A methionine at the very start of the target chain marks this binding site, leading into a strand that a binder can pair with. The target is a DUF2653 domain-containing protein from Bacillales, and the design is a 90-residue minibinder. Every structure and binding change here is computed, and none is measured.

Target sequence: MKIYFIEQDIVDAVCVHSAAIHAYRPEQIDVDLQFHPNRGFGASARLPYRTVELGEQELIDAIAFYLREYHNFIPESLRIDLQFHEQTGFAADVEVA

Starting design: DNESMRRFKETIEITKEVFKERGVKYESSLEESKDGKTLTYIFENEDFELDVVRFLEDGVWKVDVEFYPFKGGQYLSIFNIIYEKTKGLL

Predicted complex (target, then binder):
Amino acid sequence: MKIYFIEQDIVDAVCVHSAAIHAYRPEQIDVDLQFHPNRGFGASARLPYRTVELGEQELIDAIAFYLREYHNFIPESLRIDLQFHEQTGFAADVEVA
Amino acid sequence: DNESMRRFKETIEITKEVFKERGVKYESSLEESKDGKTLTYIFENEDFELDVVRFLEDGVWKVDVEFYPFKGGQYLSIFNIIYEKTKGLL
Repeated sequence: MKIYFIEQDIVDAVCVHSAAIHAYRPEQIDVDLQFHPNRGFGASARLPYRTVELGEQELIDAIAFYLREYHNFIPESLRIDLQFHEQTGFAADVEVA
Repeated sequence: DNESMRRFKETIEITKEVFKERGVKYESSLEESKDGKTLTYIFENEDFELDVVRFLEDGVWKVDVEFYPFKGGQYLSIFNIIYEKTKGLL
């Protein structure tokens, strides 16, 4: 099975994950996705009193958390491929098996 | 291949039953690729797209489901129900 996340889906995943880690509500968190040709994917998560910088693995972990813990998916395997497209922005191809 | 076609049709019927049970309204269509190697049954509305795909890969006919949540989380829980009911067919 495949799930095709658009940019907003990734943002929602990071908000939900950050909210769980830092004991906020997802709506209190503002996420800005970033792509750097040399460093890869990342994000900044703006919390009420500070900003947290996230790397590529934290984005992948956030998507996995969002599916498993927030939406109750129980896959045997989960593969997440982050993408950036100049015209459509950020995306994630998720393979559930 | 009759077996993959049966799995394709059964996956579509399970998906219809889940959407009916959950009160999800949708439009549907059937598309075939130009080379005849892919058959796609599309469920869609303003908020999501879900495709049931029958395709030929490496000489083997396969069936899969492809989800496009678009509006975030509300459809992911419904897609999870469809996944759990159909994973044995894919």

At the start, V65 and F67 on the binder's fourth strand pair with the backbone of target K2 and Y4. The binder's second helix lays L76, N80 and Y83 against a surface including target M1, I3, H71, F73 and V96. Each variant alters the running best binder, and its substitutions carry forward only if it improves the prediction.

## F70I

Binder loop residue F70 grazes target I6 and D9. Would you estimate that F70I strengthens, weakens or preserves binding?

Result: Preserves it, by this estimate. Isoleucine still brushes target I6, suggesting that the ring contributes little.

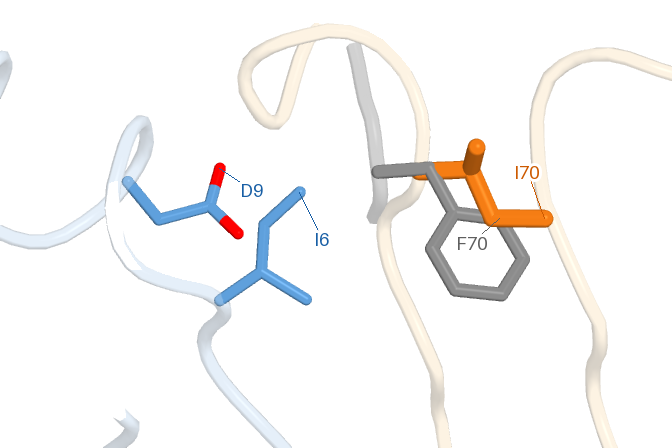
F70I near target I6 and D9, with the old side chain gray, the new one orange and target residues blue. Here and below, any dashes link polar atoms that lie close in one sampled model; only those that persist from model to model count as bonds in the text.

## F70I and G72S

In the same loop as F70, binder G72 lightly touches target D9 and D12. With F70I and G72S together, is predicted binding increased, decreased or unchanged?

Result: Decreased. Serine only skims target D9, and binder S77 loses its hydrogen bond to target H71. Since F70I alone is neutral, serine or the combination may be responsible.

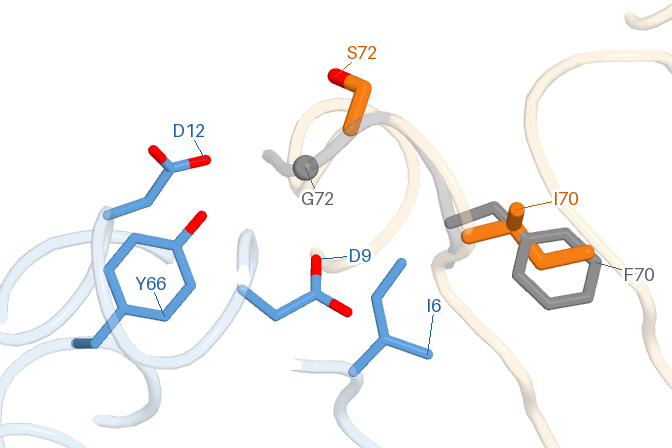
G72S and F70I with target I6, D9, D12 and Y66.

## T86F

T86, on the binder's second helix, just reaches target M1. Is it fair to expect T86F to outperform the running best?

Result: No, it is predicted to underperform. Phenylalanine finds no lasting target contact, and binder F67 leaves target M1. The ring may be poorly placed to reach the methionine.

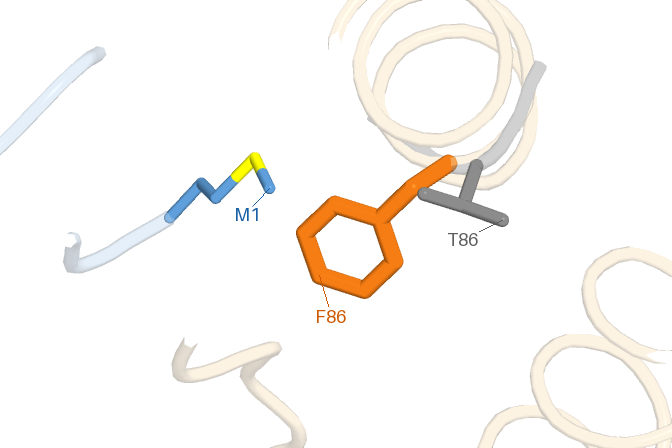
T86F beside target M1.

## G72K and Y83I

Binder G72 skims target D9 and D12, while Y83 on the helix rests against target M1 and V96. What is your estimate for G72K with Y83I: stronger, weaker or preserved binding?

Result: Weaker, as modelled. Lysine hardly engages target D9, although isoleucine contacts target M1, F73 and V96. These contacts do not explain the decline, and neither substitution can be singled out.

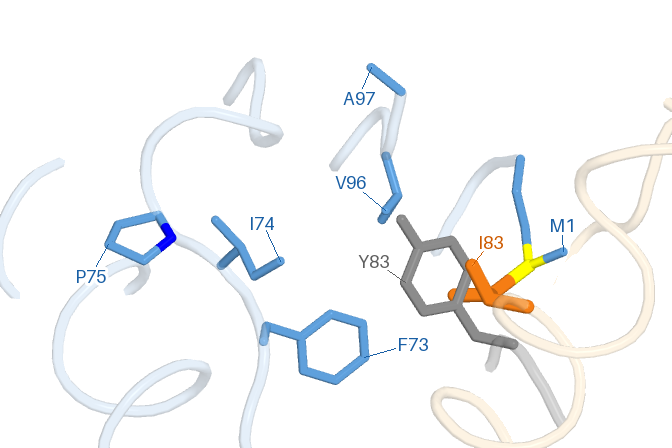
Y83I among target M1, F73, V96 and their neighbours.

## G72R

Binder G72 has only faint contact with the acidic target residues D9 and D12. How would you classify the effect of G72R on predicted binding?

Result: Greatly decreased. Arginine forms a salt bridge with target D12, but binder L76 leaves target I3 and Y66, and binder S77 loses its bond to target H71. Accommodating a long side chain in the loop may unseat the helix.

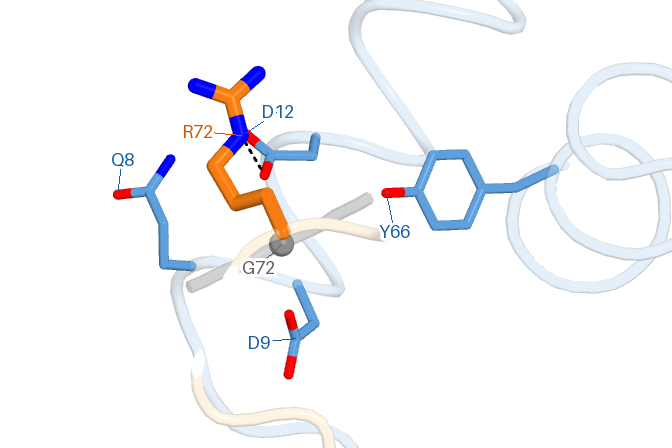
G72R with target Q8, D9, D12 and Y66.

## E66Y

E66, on the binder's pairing strand, lies against target Y4. Should we expect E66Y to outperform the running best?

Result: No, its predicted binding is weaker. The tyrosine touches both K2 and Y4 of the target, so the contacts give no clear reason.

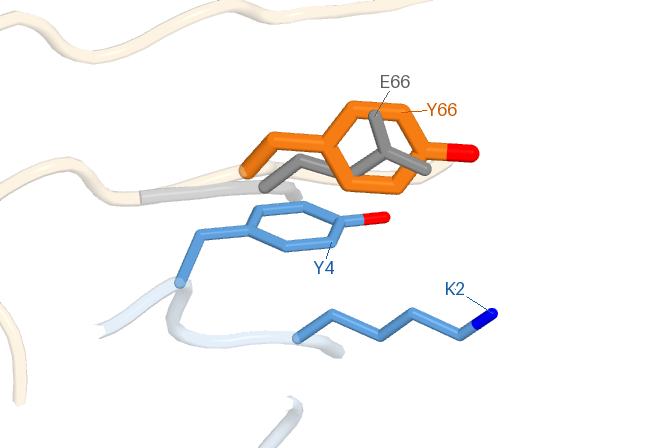
E66Y opposite target K2 and Y4.

## Y68I and G72K

Binder strand residue Y68 leans on target Y4, and loop residue G72 brushes target D9 and D12. Do Y68I and G72K strengthen, weaken or preserve binding?

Result: They weaken it sharply, by this estimate. No reliable bound arrangement emerges. Lost aromatic packing and a crowded loop are both plausible causes, but cannot be separated.

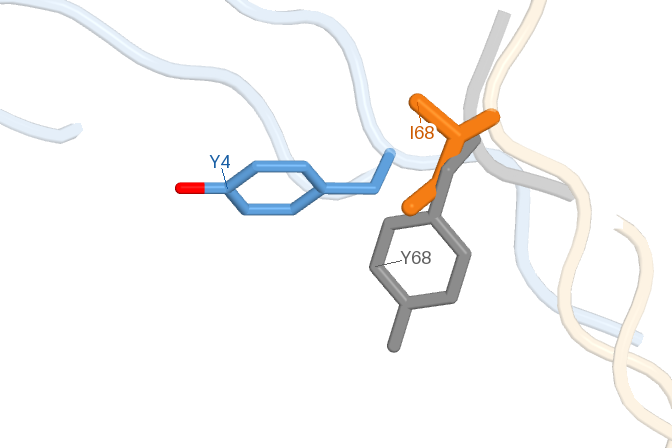
Y68I with target Y4.

## R22Q and F79V

R22, on the binder's first helix, has no consistent target contact, and F79, on the second, grazes target F73. With R22Q and F79V, is predicted binding increased, decreased or unchanged?

Result: Greatly increased, and this variant becomes the running best. Valine packs against target M1, binder L76 gains target F5, and binder Y83 gains target F73, though binder F67 leaves M1. The smaller side chain may let the helix settle better, but its effect is not isolated from that of R22Q.

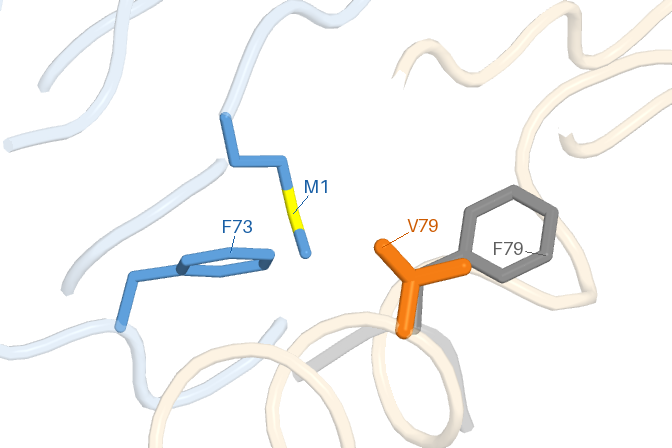
F79V with target M1 and F73.

## D64E and E84N

Binder strand residue D64 hydrogen-bonds to the backbone of target M1, and helix residue E84 skims target I74. Does D64E with E84N outperform the running best?

Result: No, predicted performance is on par. Glutamate keeps the bond and adds packing against target M1 and K2, while asparagine makes no steady contact. The extra packing brings no evident net gain.

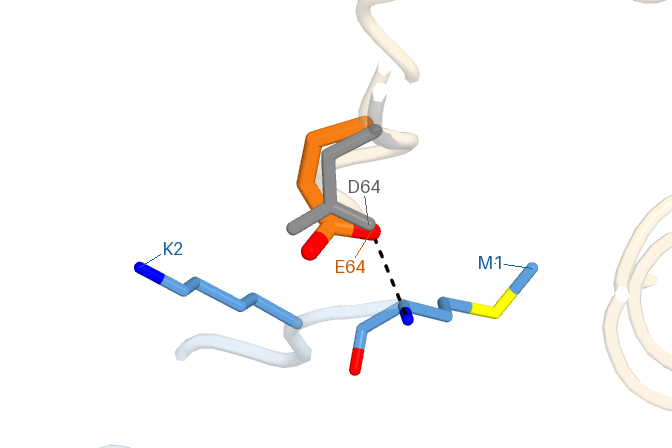
D64E beside target M1 and K2.

## Y83V and E84L

Binder Y83 now contacts target M1, F73, V96 and A97 and hydrogen-bonds to the A97 backbone, while its neighbour E84 grazes target I74. What would you estimate for Y83V with E84L?

Result: Weaker binding, in the prediction. Valine retains only target M1, and leucine finds no stable partner. Valine is probably too short to span this patch, although both substitutions may contribute.

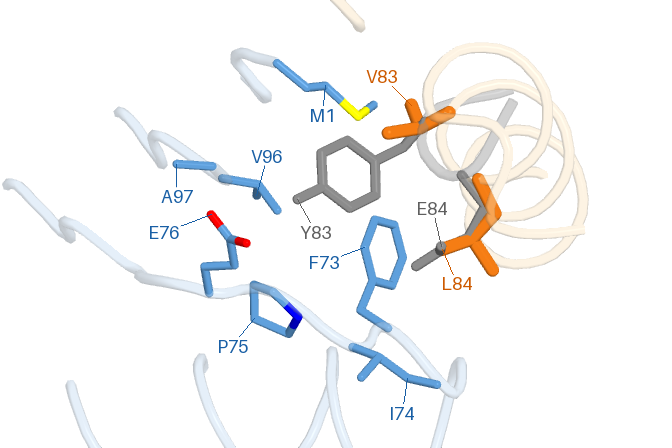
Y83V and E84L with target M1, F73, I74, V96 and A97.

## P69H and N80H

Binder strand residue P69 now lightly touches target Y4, I6 and D9. On the helix, N80 bonds to the backbone of target N72 and rests on target F73. How would you classify P69H with N80H?

Result: Predicted binding is decreased. Binder H80 keeps those interactions and H69 stays marginal, but binder E66 loses target Y4 and binder L76 loses target F5. Either ring might disturb the surrounding fit.

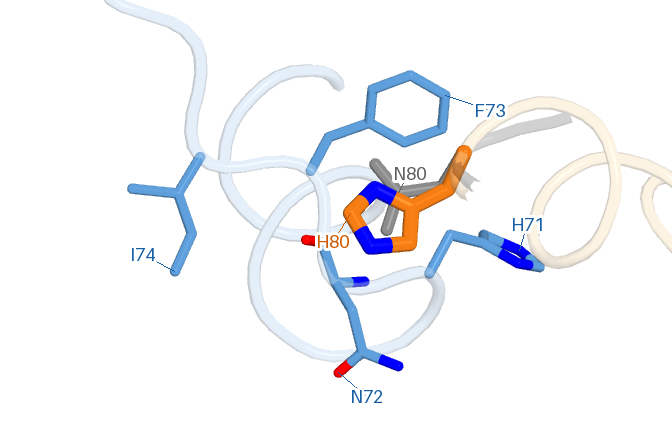
N80H with target H71, N72, F73 and I74.

## E84K and T86M

On the binder's second helix, E84 brushes target I74, and T86 now lacks steady contact. Would E84K with T86M outperform the running best?

Result: No, the pair is predicted to underperform. Lysine scarcely reaches target N72, and methionine only grazes target M1. Such faint contacts leave the decline unexplained.

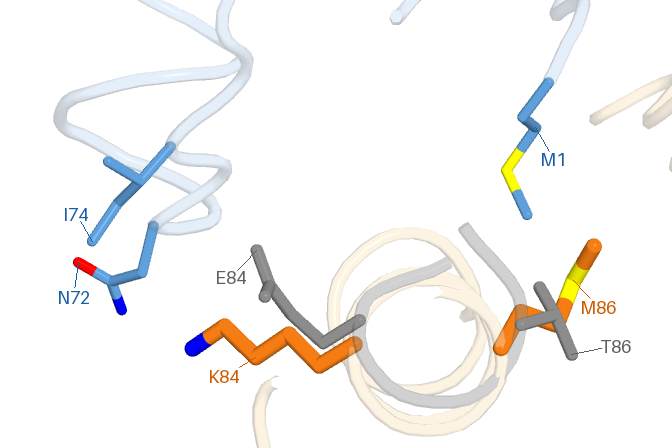
E84K and T86M near target M1, N72 and I74.

## G72S

In the running best, binder G72 just touches target D9. Does G72S alone strengthen, weaken or preserve binding?

Result: Strengthens, by this estimate, and it carries forward. Serine nestles against target I6, Q8 and D9, binder N80 regains a bond to the backbone of target H71, and binder V79 shifts from target M1 to I3. A small polar residue seems to suit this partly polar patch. Context apparently matters, since serine fares worse alongside F70I in the starting background.

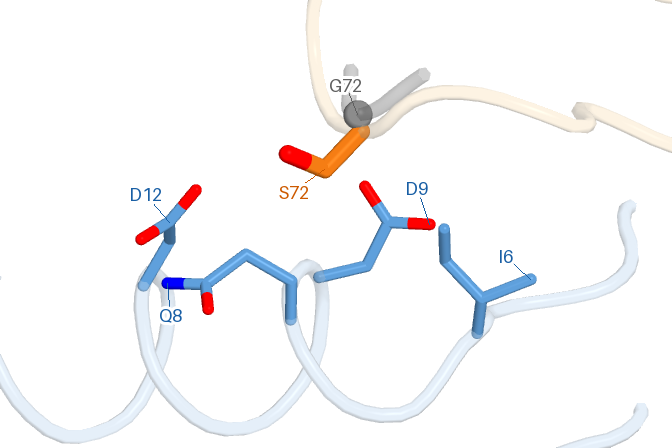
G72S with target I6, Q8, D9 and D12.

## Y83H

Binder Y83 now spans target M1, F73, P75, V96 and A97, still bonding to the A97 backbone. With Y83H, is predicted binding increased, decreased or unchanged?

Result: Essentially unchanged. Histidine keeps only target M1 and V96, which suggests that a smaller polar ring can serve even without the hydrogen bond.

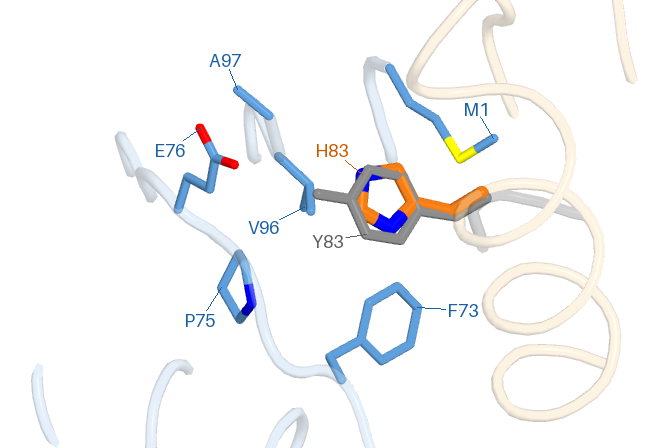
Y83H with target M1, F73, P75, V96 and A97.

## K71N and Y83H

Binder loop residue K71 skims target I6, while Y83 covers the patch around target M1 and V96. Is K71N with Y83H likely to outperform the running best?

Result: No, it underperforms in the prediction. Asparagine meets target Q8 and histidine bonds to the backbone of target A97, but binder S72 loses target I6 and Q8. Because Y83H alone is neutral, K71N probably disrupts the loop's fit.

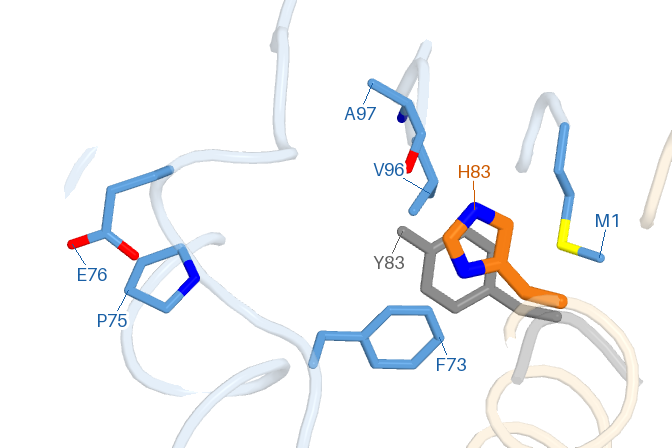
Y83H, from the variant also carrying K71N, with target M1, F73, V96 and A97.

## E84I

Binder E84 sits at the fringe of the interface, grazing target I74. What is your estimate of binding with E84I?

Result: Preserved, as computed. Isoleucine makes no lasting target contact, so its hydrophobic surface appears to go unused.

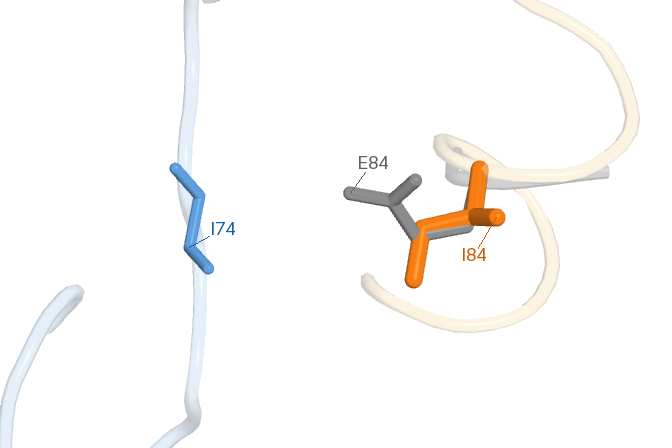
E84I near target I74.

## Y83F and E84R

Binder Y83 combines packing around target M1 and V96 with its bond to target A97, and binder E84 brushes target I74. Does Y83F with E84R outperform the running best?

Result: No, it is predicted to fall far behind, with no dependable bound structure. Phenylalanine lacks the bonding hydroxyl, yet Y83H loses that bond without penalty. The charge reversal at 84, or the combination, may therefore matter.

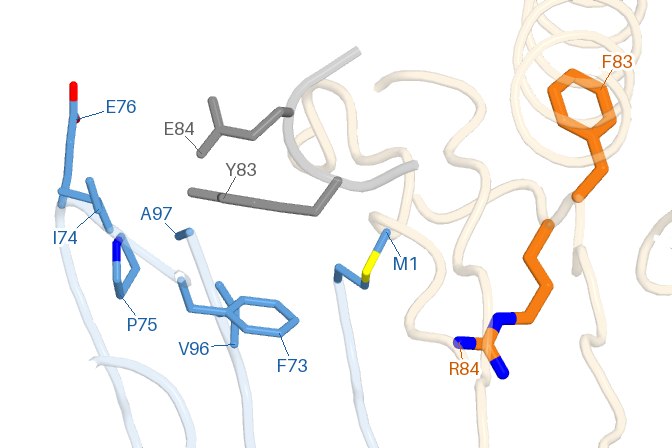
Y83F and E84R laid onto the earlier design's pose, with target M1, F73, I74, V96 and A97.

## What the target favors

The best design overall carries R22Q, G72S and F79V. Its predicted binding is far better than the start's, and its interface is modelled with confidence.

Final design: DNESMRRFKETIEITKEVFKEQGVKYESSLEESKDGKTLTYIFENEDFELDVVRFLEDGVWKVDVEFYPFKSGQYLSIVNIIYEKTKGLL

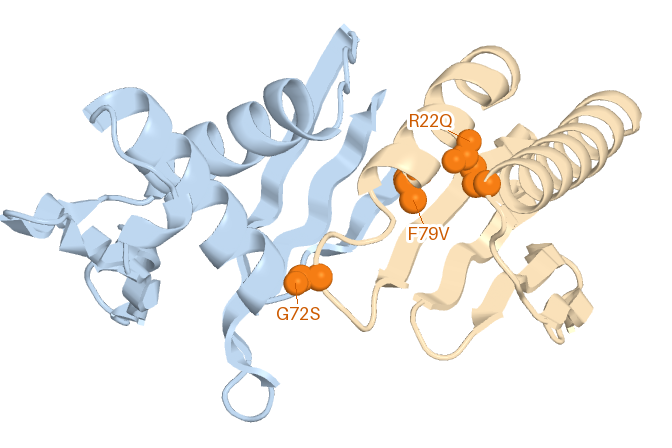
The final complex, with the target pale blue, the binder pale orange and side chains that differ from the start as orange spheres.

The predictions favor a binder strand, positions 64 to 69, that pairs with target K2 and Y4 and sets aromatic F67 and Y68 against target I3 and Y4. On the binder helix, they favor hydrophobic L76, a compact V79 (tested only with R22Q), and polar S77 and N80 for hydrogen bonds to target H71 and N72. Binder I82, Y83 and L90 gather around target M1, and position 83 does best with a polar ring, tyrosine or histidine.

In the binder loop, the preference is for a small serine at 72, with F70 and K71 retained. Long cationic residues at 72 or 84 appear only in variants with weaker predicted binding, as do aromatic replacements at 66 or 86, so these are best avoided. An added contact, even a salt bridge, should be judged by what happens to the rest of the interface.